Mutating a helical minibinder against ribosomal protein L7ae

This site on the 50S ribosomal protein L7ae from Bacillota posed a problem of mixed chemistry. One helix presents a phenylalanine, a tyrosine and an alanine, surrounded by asparagines, basic side chains and an aspartate. A binder has to cover the nonpolar middle while giving the polar groups around it either a partner or access to water. All structures and outcomes here were computed, with each verdict resting on a modelled interface and none on a laboratory measurement.

Target sequence: MQNVESGQNKETAKQTADRSSENKIRAYLGFSLRNKTLTLGTDGIEALKKGVRLLIADETIGATAKKRLIACAAEMKCPLYLYRGNIGVFISRPAVKAAALKDKNLADALEKTVRANEQWKLYSGGEI

Starting 64-residue minibinder: SRARDRRLMRDFERLFEQMRRALRGAEAYEQARILKDVFVAQRSPEAKASFLRRYRRLVRRLEQ

A model of the two together, with the target as the first chain:
Amino acid sequence: MQNVESGQNKETAKQTADRSSENKIRAYLGFSLRNKTLTLGTDGIEALKKGVRLLIADETIGATAKKRLIACAAEMKCPLYLYRGNIGVFISRPAVKAAALKDKNLADALEKTVRANEQWKLYSGGEI
Amino acid sequence: SRARDRRLMRDFERLFEQMRRALRGAEAYEQARILKDVFVAQRSPEAKASFLRRYRRLVRRLEQ
Repeated sequence: MQNVESGQNKETAKQTADRSSENKIRAYLGFSLRNKTLTLGTDGIEALKKGVRLLIADETIGATAKKRLIACAAEMKCPLYLYRGNIGVFISRPAVKAAALKDKNLADALEKTVRANEQWKLYSGGEI
Repeated sequence: SRARDRRLMRDFERLFEQMRRALRGAEAYEQARILKDVFVAQRSPEAKASFLRRYRRLVRRLEQ
């Protein structure tokens, strides 16, 4: 009993930063969805002609879908970040494995947050 | 300018309160606060004004 309470009371700075980072990611994606500036899924993302500010996807997304997203990122000249977990969990839609952010403010805030988070990796063509 | 910044902050604080009331769930205050941080981080009054225009529409939809 005391060990669990002591552990929670003595949470490390890293654990606090990770929880704060997760809360920010959830908020940015949630507002993007509510703002109708979050496009979900590889098919929808490929249909976009312009305005993609940031691409995100599960690291485990299938190879074909990943190649399609890499091509979209190159066409839009925007970053692609890969998440170790499932990005859909952040918006309570676990089937979602890829998304595009079109709101510059939220995309910039999200990128700043995930750049500092080891669960996220920037795709750079030659691997991160 | 400082005067324009103060007006924009007052406008956002009004919007922030409307948004906080319109959001649901235990996380409403935290989510609104996180969005306020994004607004404050905008470097120019024009960027802040653009932000306000986009999010006023969202608040109206949440209130309906």

In the starting model, binder residues M19, L23, Q31, L35 and L58 gathered around target F31. On the binder's second helix, I34 lay across target N23, K24, A27 and Y28, V38 met target Y28 and N105, and E30 hydrogen-bonded to target N23. On its third helix, R54 formed a salt bridge with target D103, and Y55 hydrogen-bonded to target N35 and D103. Each mutant was built from and compared with the template, meaning the best design up to that point. All mutations were in the binder.

The first mutant, M19->Y + L35->V, was expected to be a much weaker binder than the starting design. M19 in the first helix and L35 in the second had both rested against target F31, and the mutant could not be placed reliably on the target. A rigid ring in place of methionine and a short, branched valine in place of leucine may have distorted the pocket around that phenylalanine, though their effects could not be separated.

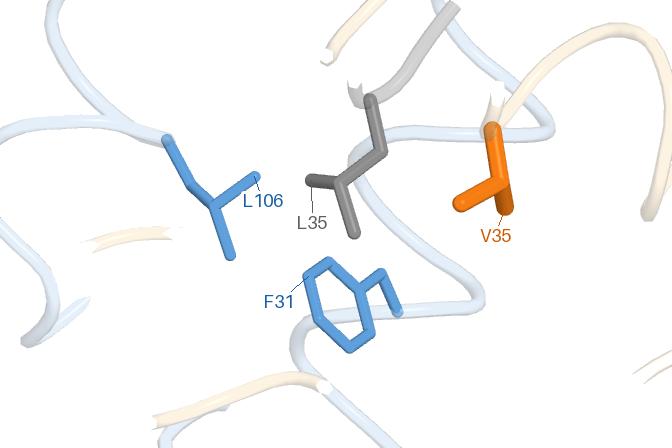
L35->V beside target F31 and L106, with the old side chain in gray, the new one in orange and target residues in blue. In every panel, a dashed line is a polar contact in that particular model; the text goes by what most predictions agree on, which may be fewer bonds.

L15->N lowered predicted affinity sharply. Binder L15, in the first helix, had no lasting contact with the target, so lost contacts did not explain why the binding mode became uncertain. Asparagine is polar and a poor helix former, and it may have disturbed the binder's own fold.

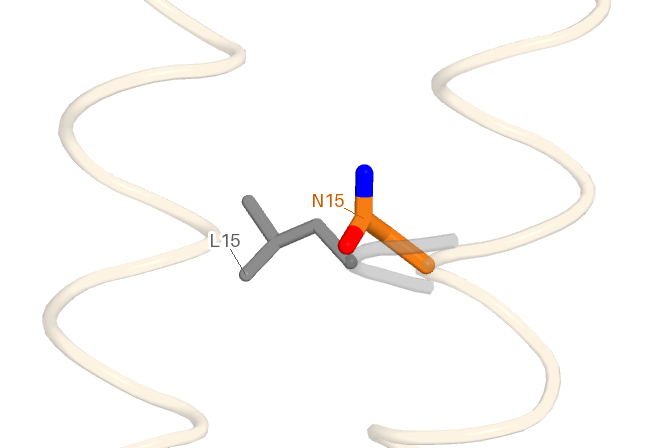
L15->N, with no target residue near enough to be shown.

I34->Y + S50->E gave a much higher predicted affinity and became the template. Binder Y34 still lay on target N23, K24 and A27, although it lacked the isoleucine's contact with target Y28. Position 50, in the third helix, made no persistent target contact as either serine or glutamate. Elsewhere, binder Q31 shifted from target F31 to A27, and target N105 lost its packing with binder F51 and its hydrogen bond with binder R54. A broad ring may cover the small alanine and its neighbours well while leaving the hydroxyl exposed, and glutamate may stabilize the helix better than serine. Neither mutation was tested alone, so the gain belonged to the pair.

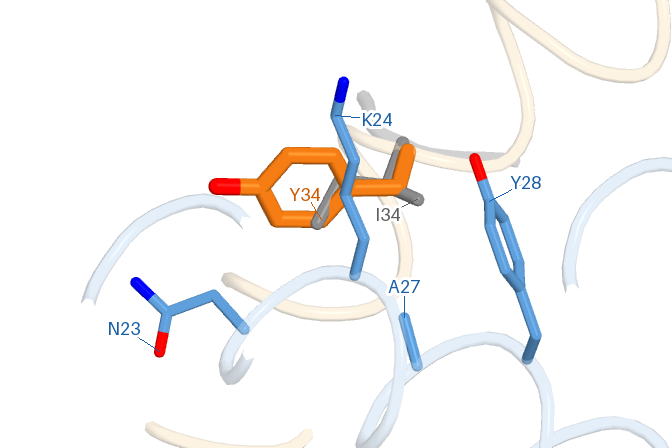
I34->Y with target N23, K24, A27 and Y28.

On this template, Y34->K + Y55->V was predicted to bind far more weakly. Binder Y34 had covered target N23, K24 and A27, and binder Y55 had both touched and hydrogen-bonded to target N35. No dependable arrangement emerged for the mutant. Lysine would bring positive charge close to target K24, and the valine side chain cannot form a hydrogen bond, so either change could have been costly.

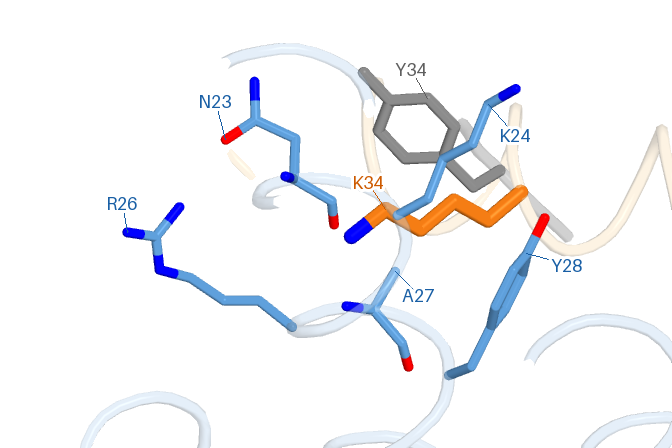
Y34->K overlaid on the template's pose, with target N23, K24, R26, A27 and Y28.

With F12->L, predicted affinity was much lower. Binder F12 sat in the first helix without steadily touching the target, yet the modelled complex lost its definition. The contacts offered no explanation. Because leucine is also hydrophobic, the size or shape of the ring may have mattered inside the binder.

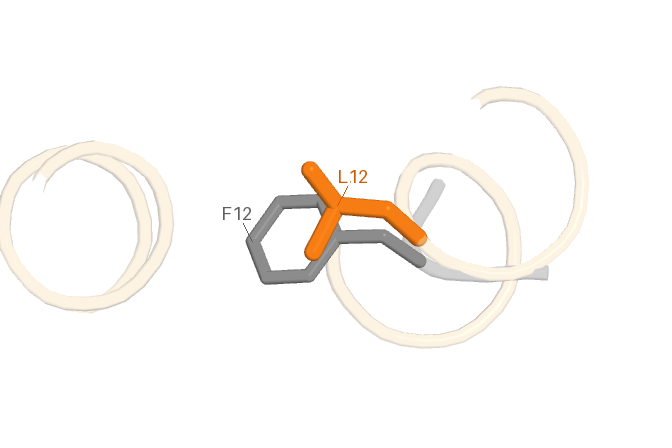
F12->L, too far from the target for any of its residues to appear.

The L35->Y mutant was expected to be a far weaker binder. The leucine had sat against target F31, and the tyrosine's contacts could not be read because the docking was uncertain. An aromatic ring can pair well with phenylalanine, but only if there is room. Together with the earlier mutant carrying valine here, this suggested a space fitted to leucine.

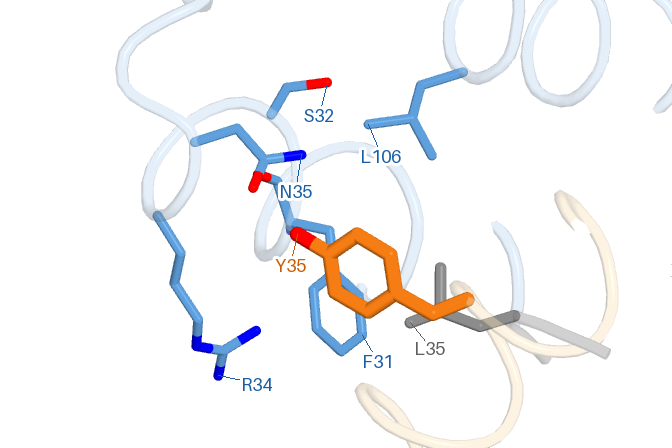
L35->Y superimposed on the template's pose, near target F31, S32, R34, N35 and L106.

Y34->L + V38->A brought a large drop in predicted affinity. These residues lay a turn apart on the binder's second helix, Y34 against target N23, K24 and A27, and V38 against target Y28 and N105. The mutant had no well-defined position on the target. Both replacements were nonpolar but smaller, and together they probably left this face of the helix underfilled.

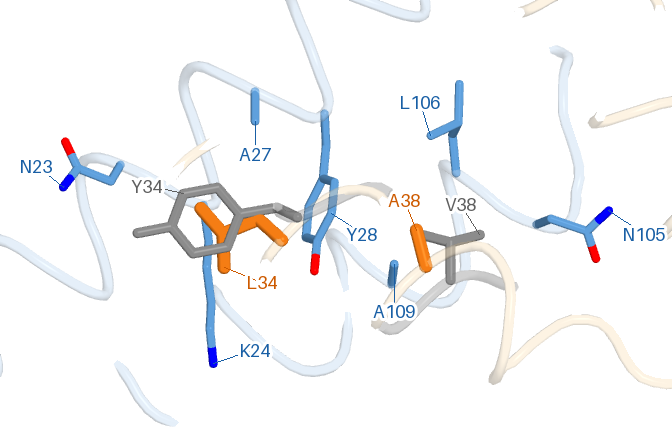
Y34->L + V38->A with target N23, K24, A27, Y28, N105, L106 and A109.

For R54->E + L58->E, predicted affinity fell far below the template's. In the third helix, R54 had paired with target D103, and L58 had leaned on target F31 and R34. The new side chains could not be located with any certainty. Glutamate at 54 would face a like charge, and glutamate at 58 would put a carboxylate against a nonpolar ring. Any attraction to target R34 apparently did not compensate.

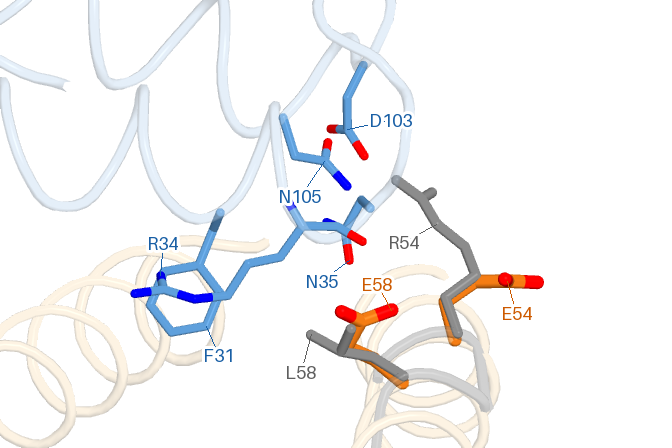
R54->E + L58->E placed in the template's pose, with target F31, R34, N35, D103 and N105.

Q31->N + R61->Q was also expected to be a much weaker binder. In the template, binder Q31 lay against target R26 and A27 and hydrogen-bonded to target R34, whose backbone accepted a hydrogen bond from binder R61. The mutant yielded no trustworthy complex. Both replacements can still form hydrogen bonds, but they are shorter and may have failed to reach. Removing the positive charge at 61, which had started out near target K36, did not make the pair favorable.

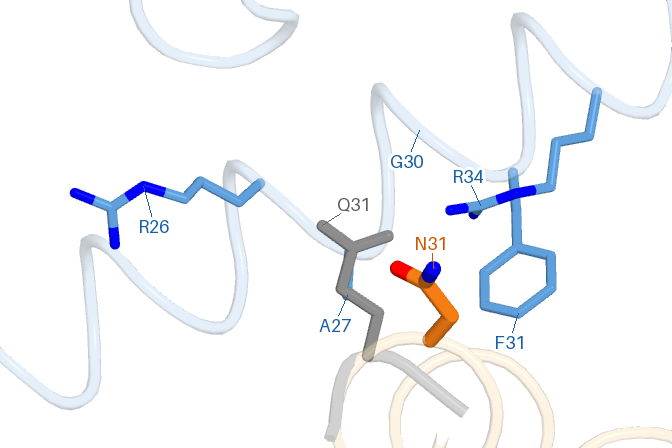
Q31->N overlaid on the template's pose, with target R26, A27, G30, F31 and R34.

L23->F + D37->F cut predicted affinity severely. Binder L23, in the loop after the first helix, had nestled against target F31 and R34, whereas D37 in the second helix had only grazed target K24 and Y28. How the mutant would sit was unresolved. One new ring may have crowded target F31, and the other removed a negative charge near target K24. Extra hydrophobic surface was not enough in itself.

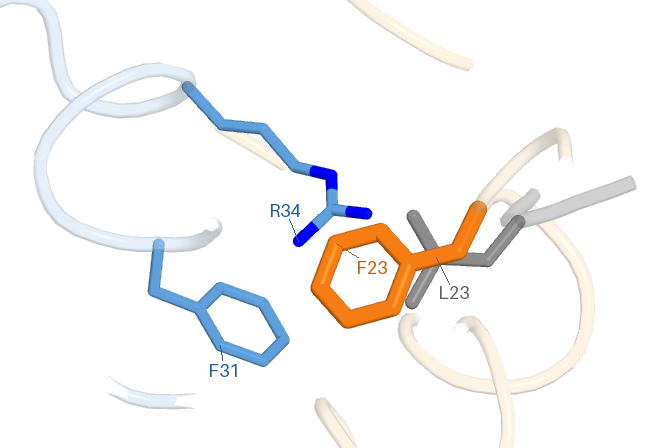
L23->F set on the template's pose, beside target F31 and R34.

The single mutation L58->A was predicted to weaken binding greatly. Leucine had spanned target F31 and R34, and without it the binder found no clear placement. Alanine suits a helix and adds no charge, so the likeliest cause was lost nonpolar packing. The same loss could have contributed in the earlier mutant with glutamate at this position.

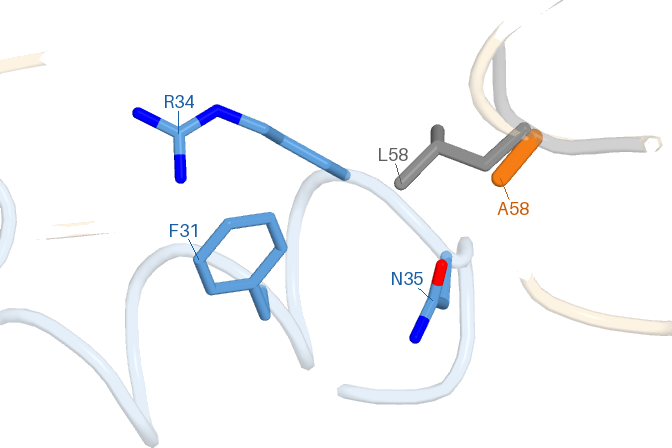
L58->A in the template's pose, with target F31, R34 and N35.

Q18->L was expected to be a much stronger binder, and it joined Y34 and E50 in the template. Neither glutamine nor leucine at this first-helix position kept up any contact with the target. The change seen at the interface lay elsewhere, as binder E30 gained packing against target N23, which hardly explained so large an effect. Leucine may have improved the binder's internal packing and so steadied the helices that face the target.

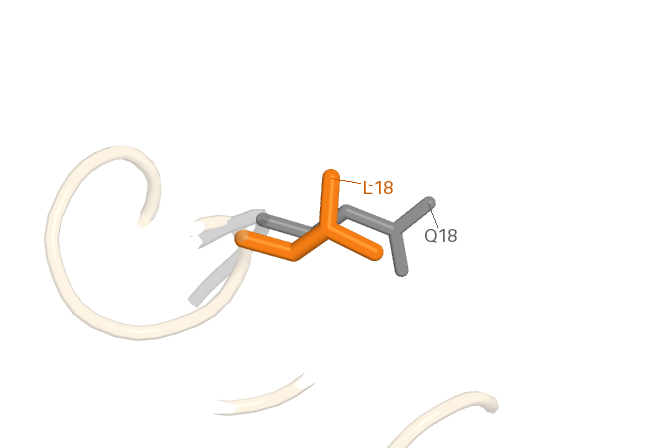
Q18->L, with no target residue within drawing range.

Against the updated template, Y34->E had a far lower predicted affinity. The ring had rested on target N23, K24 and A27, and the glutamate mutant gave no reliable binding geometry. Although glutamate could in principle pair with target K24, it offers much less nonpolar surface. Mutants carrying either charge here had now fared badly, consistent with a position that depends on shape and coverage.

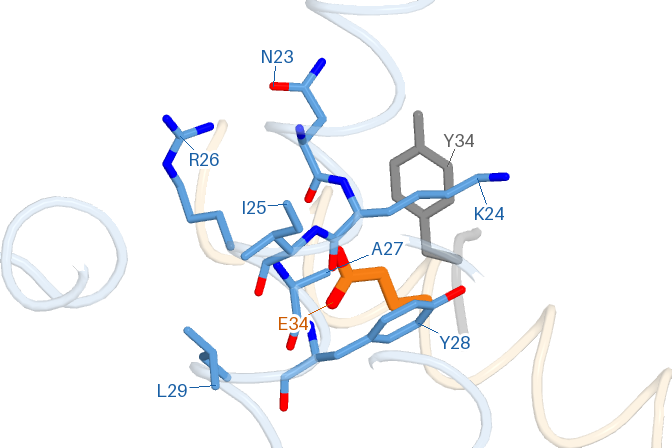
Y34->E superimposed on the template's pose, with target N23, K24, I25, R26, A27, Y28 and L29.

L15->N, now made on the template containing L18, again had a much lower predicted affinity. Binder L15 still did not touch the target consistently, and the mutant's position on the target was once more in doubt. The leucine at 18 did not make L15 dispensable, and a role in the binder's fold remained the likeliest explanation.

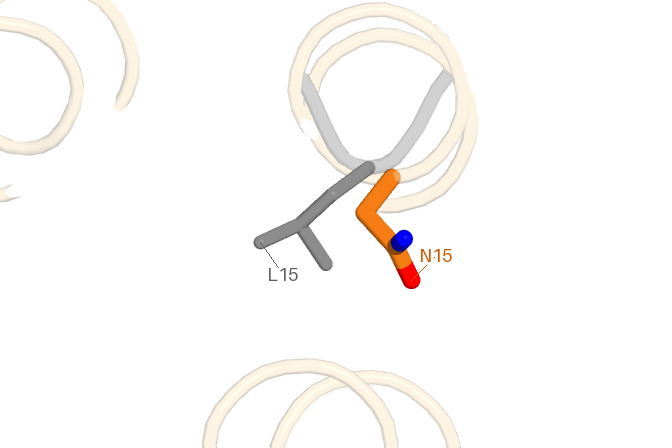
L15->N overlaid on the template's pose, with no target residue close enough to show.

F51->Y was expected to make a much weaker binder. F51, in the binder's third helix, had only brushed target N105, yet one added hydroxyl left the complex poorly determined. So marginal a contact did not account for the result. If the ring was partly buried within the binder, the hydroxyl may have lacked space or a hydrogen-bond partner.

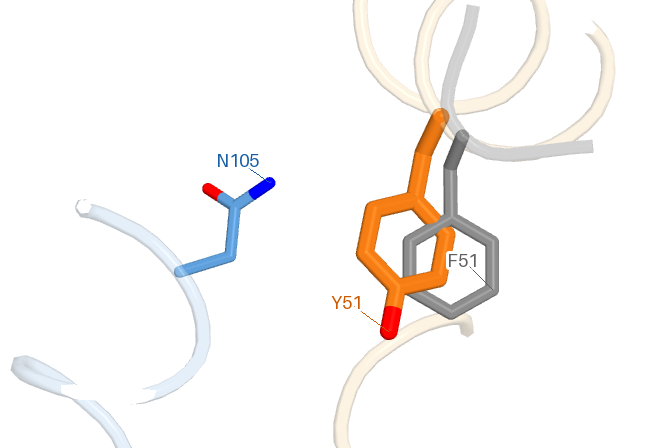
F51->Y placed in the template's pose, beside target N105.

E30->M + Y34->L lowered predicted affinity by a wide margin. Binder E30 had lain against target N23 and hydrogen-bonded to it, while Y34 covered target N23, K24 and A27. The mutant's placement was uncertain. Methionine would largely give up that hydrogen bond, and leucine would cover less surface than tyrosine. Leucine at 34 had appeared only in double mutants, so its own cost remained unknown.

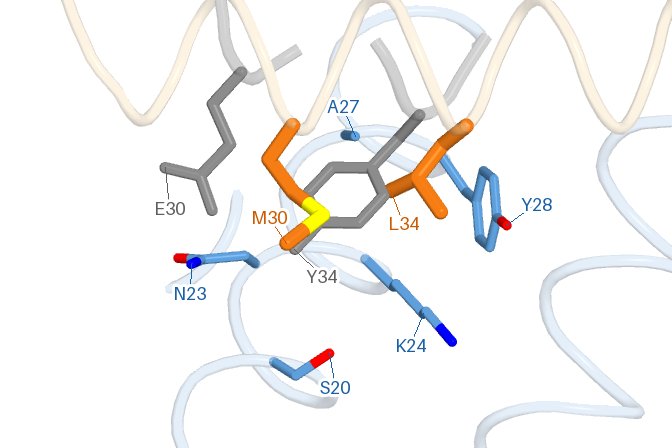
E30->M + Y34->L with target S20, N23, K24, A27 and Y28.

L15->N + M19->V was expected to be a far weaker binder. Binder M19 had reached target F31, L15 had no regular target partner, and the mutant settled into no clear complex. Valine may be too short to replace methionine, but L15->N alone had already caused a large predicted loss, so this mutant said little about position 19.

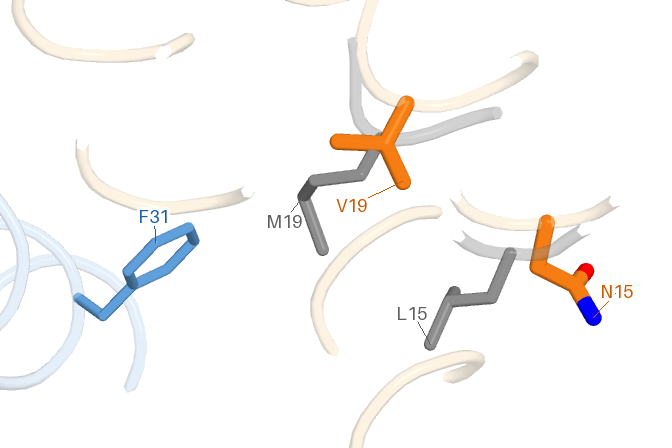
L15->N + M19->V overlaid on the template's pose, with target F31.

The best design overall carried Q18->L + I34->Y + S50->E. Its predicted affinity was much higher than the starting design's, and its interface was modelled with confidence.

Final sequence: SRARDRRLMRDFERLFELMRRALRGAEAYEQARYLKDVFVAQRSPEAKAEFLRRYRRLVRRLEQ

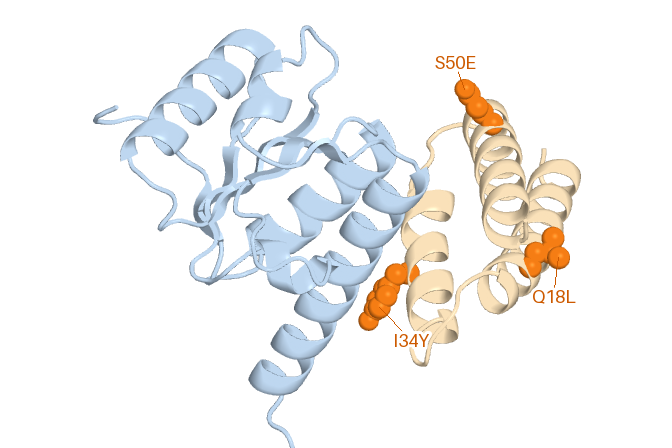
The final complex, with the target in pale blue, the binder in pale orange and the side chains changed from the start as orange spheres.

For this target, the predictions favored a close-fitting nonpolar pocket around target F31, built from binder M19, L23, L35, Y55 and L58, with single mutants supporting leucine at 35 and 58. Beside it, they favored a broad, uncharged tyrosine at 34 over target N23, K24 and A27, with binder Q31 on target A27 and V38 on target Y28 and N105. The preferred polar rim paired binder E30 with target N23, Q42 with target N105, R54 with target D103, Y55 with target N35 and R61 with the backbone of target R34, although none of these pairings was tested alone. Behind the interface, the predictions favored binder F12, L15, L18 and F51, probably as hydrophobic support for the fold, while E50 was supported only in combination with Y34. They argued against charging, shrinking or crowding the side chains over the nonpolar patch, against shortening or reversing the polar partners, and against adding polarity to the supporting residues.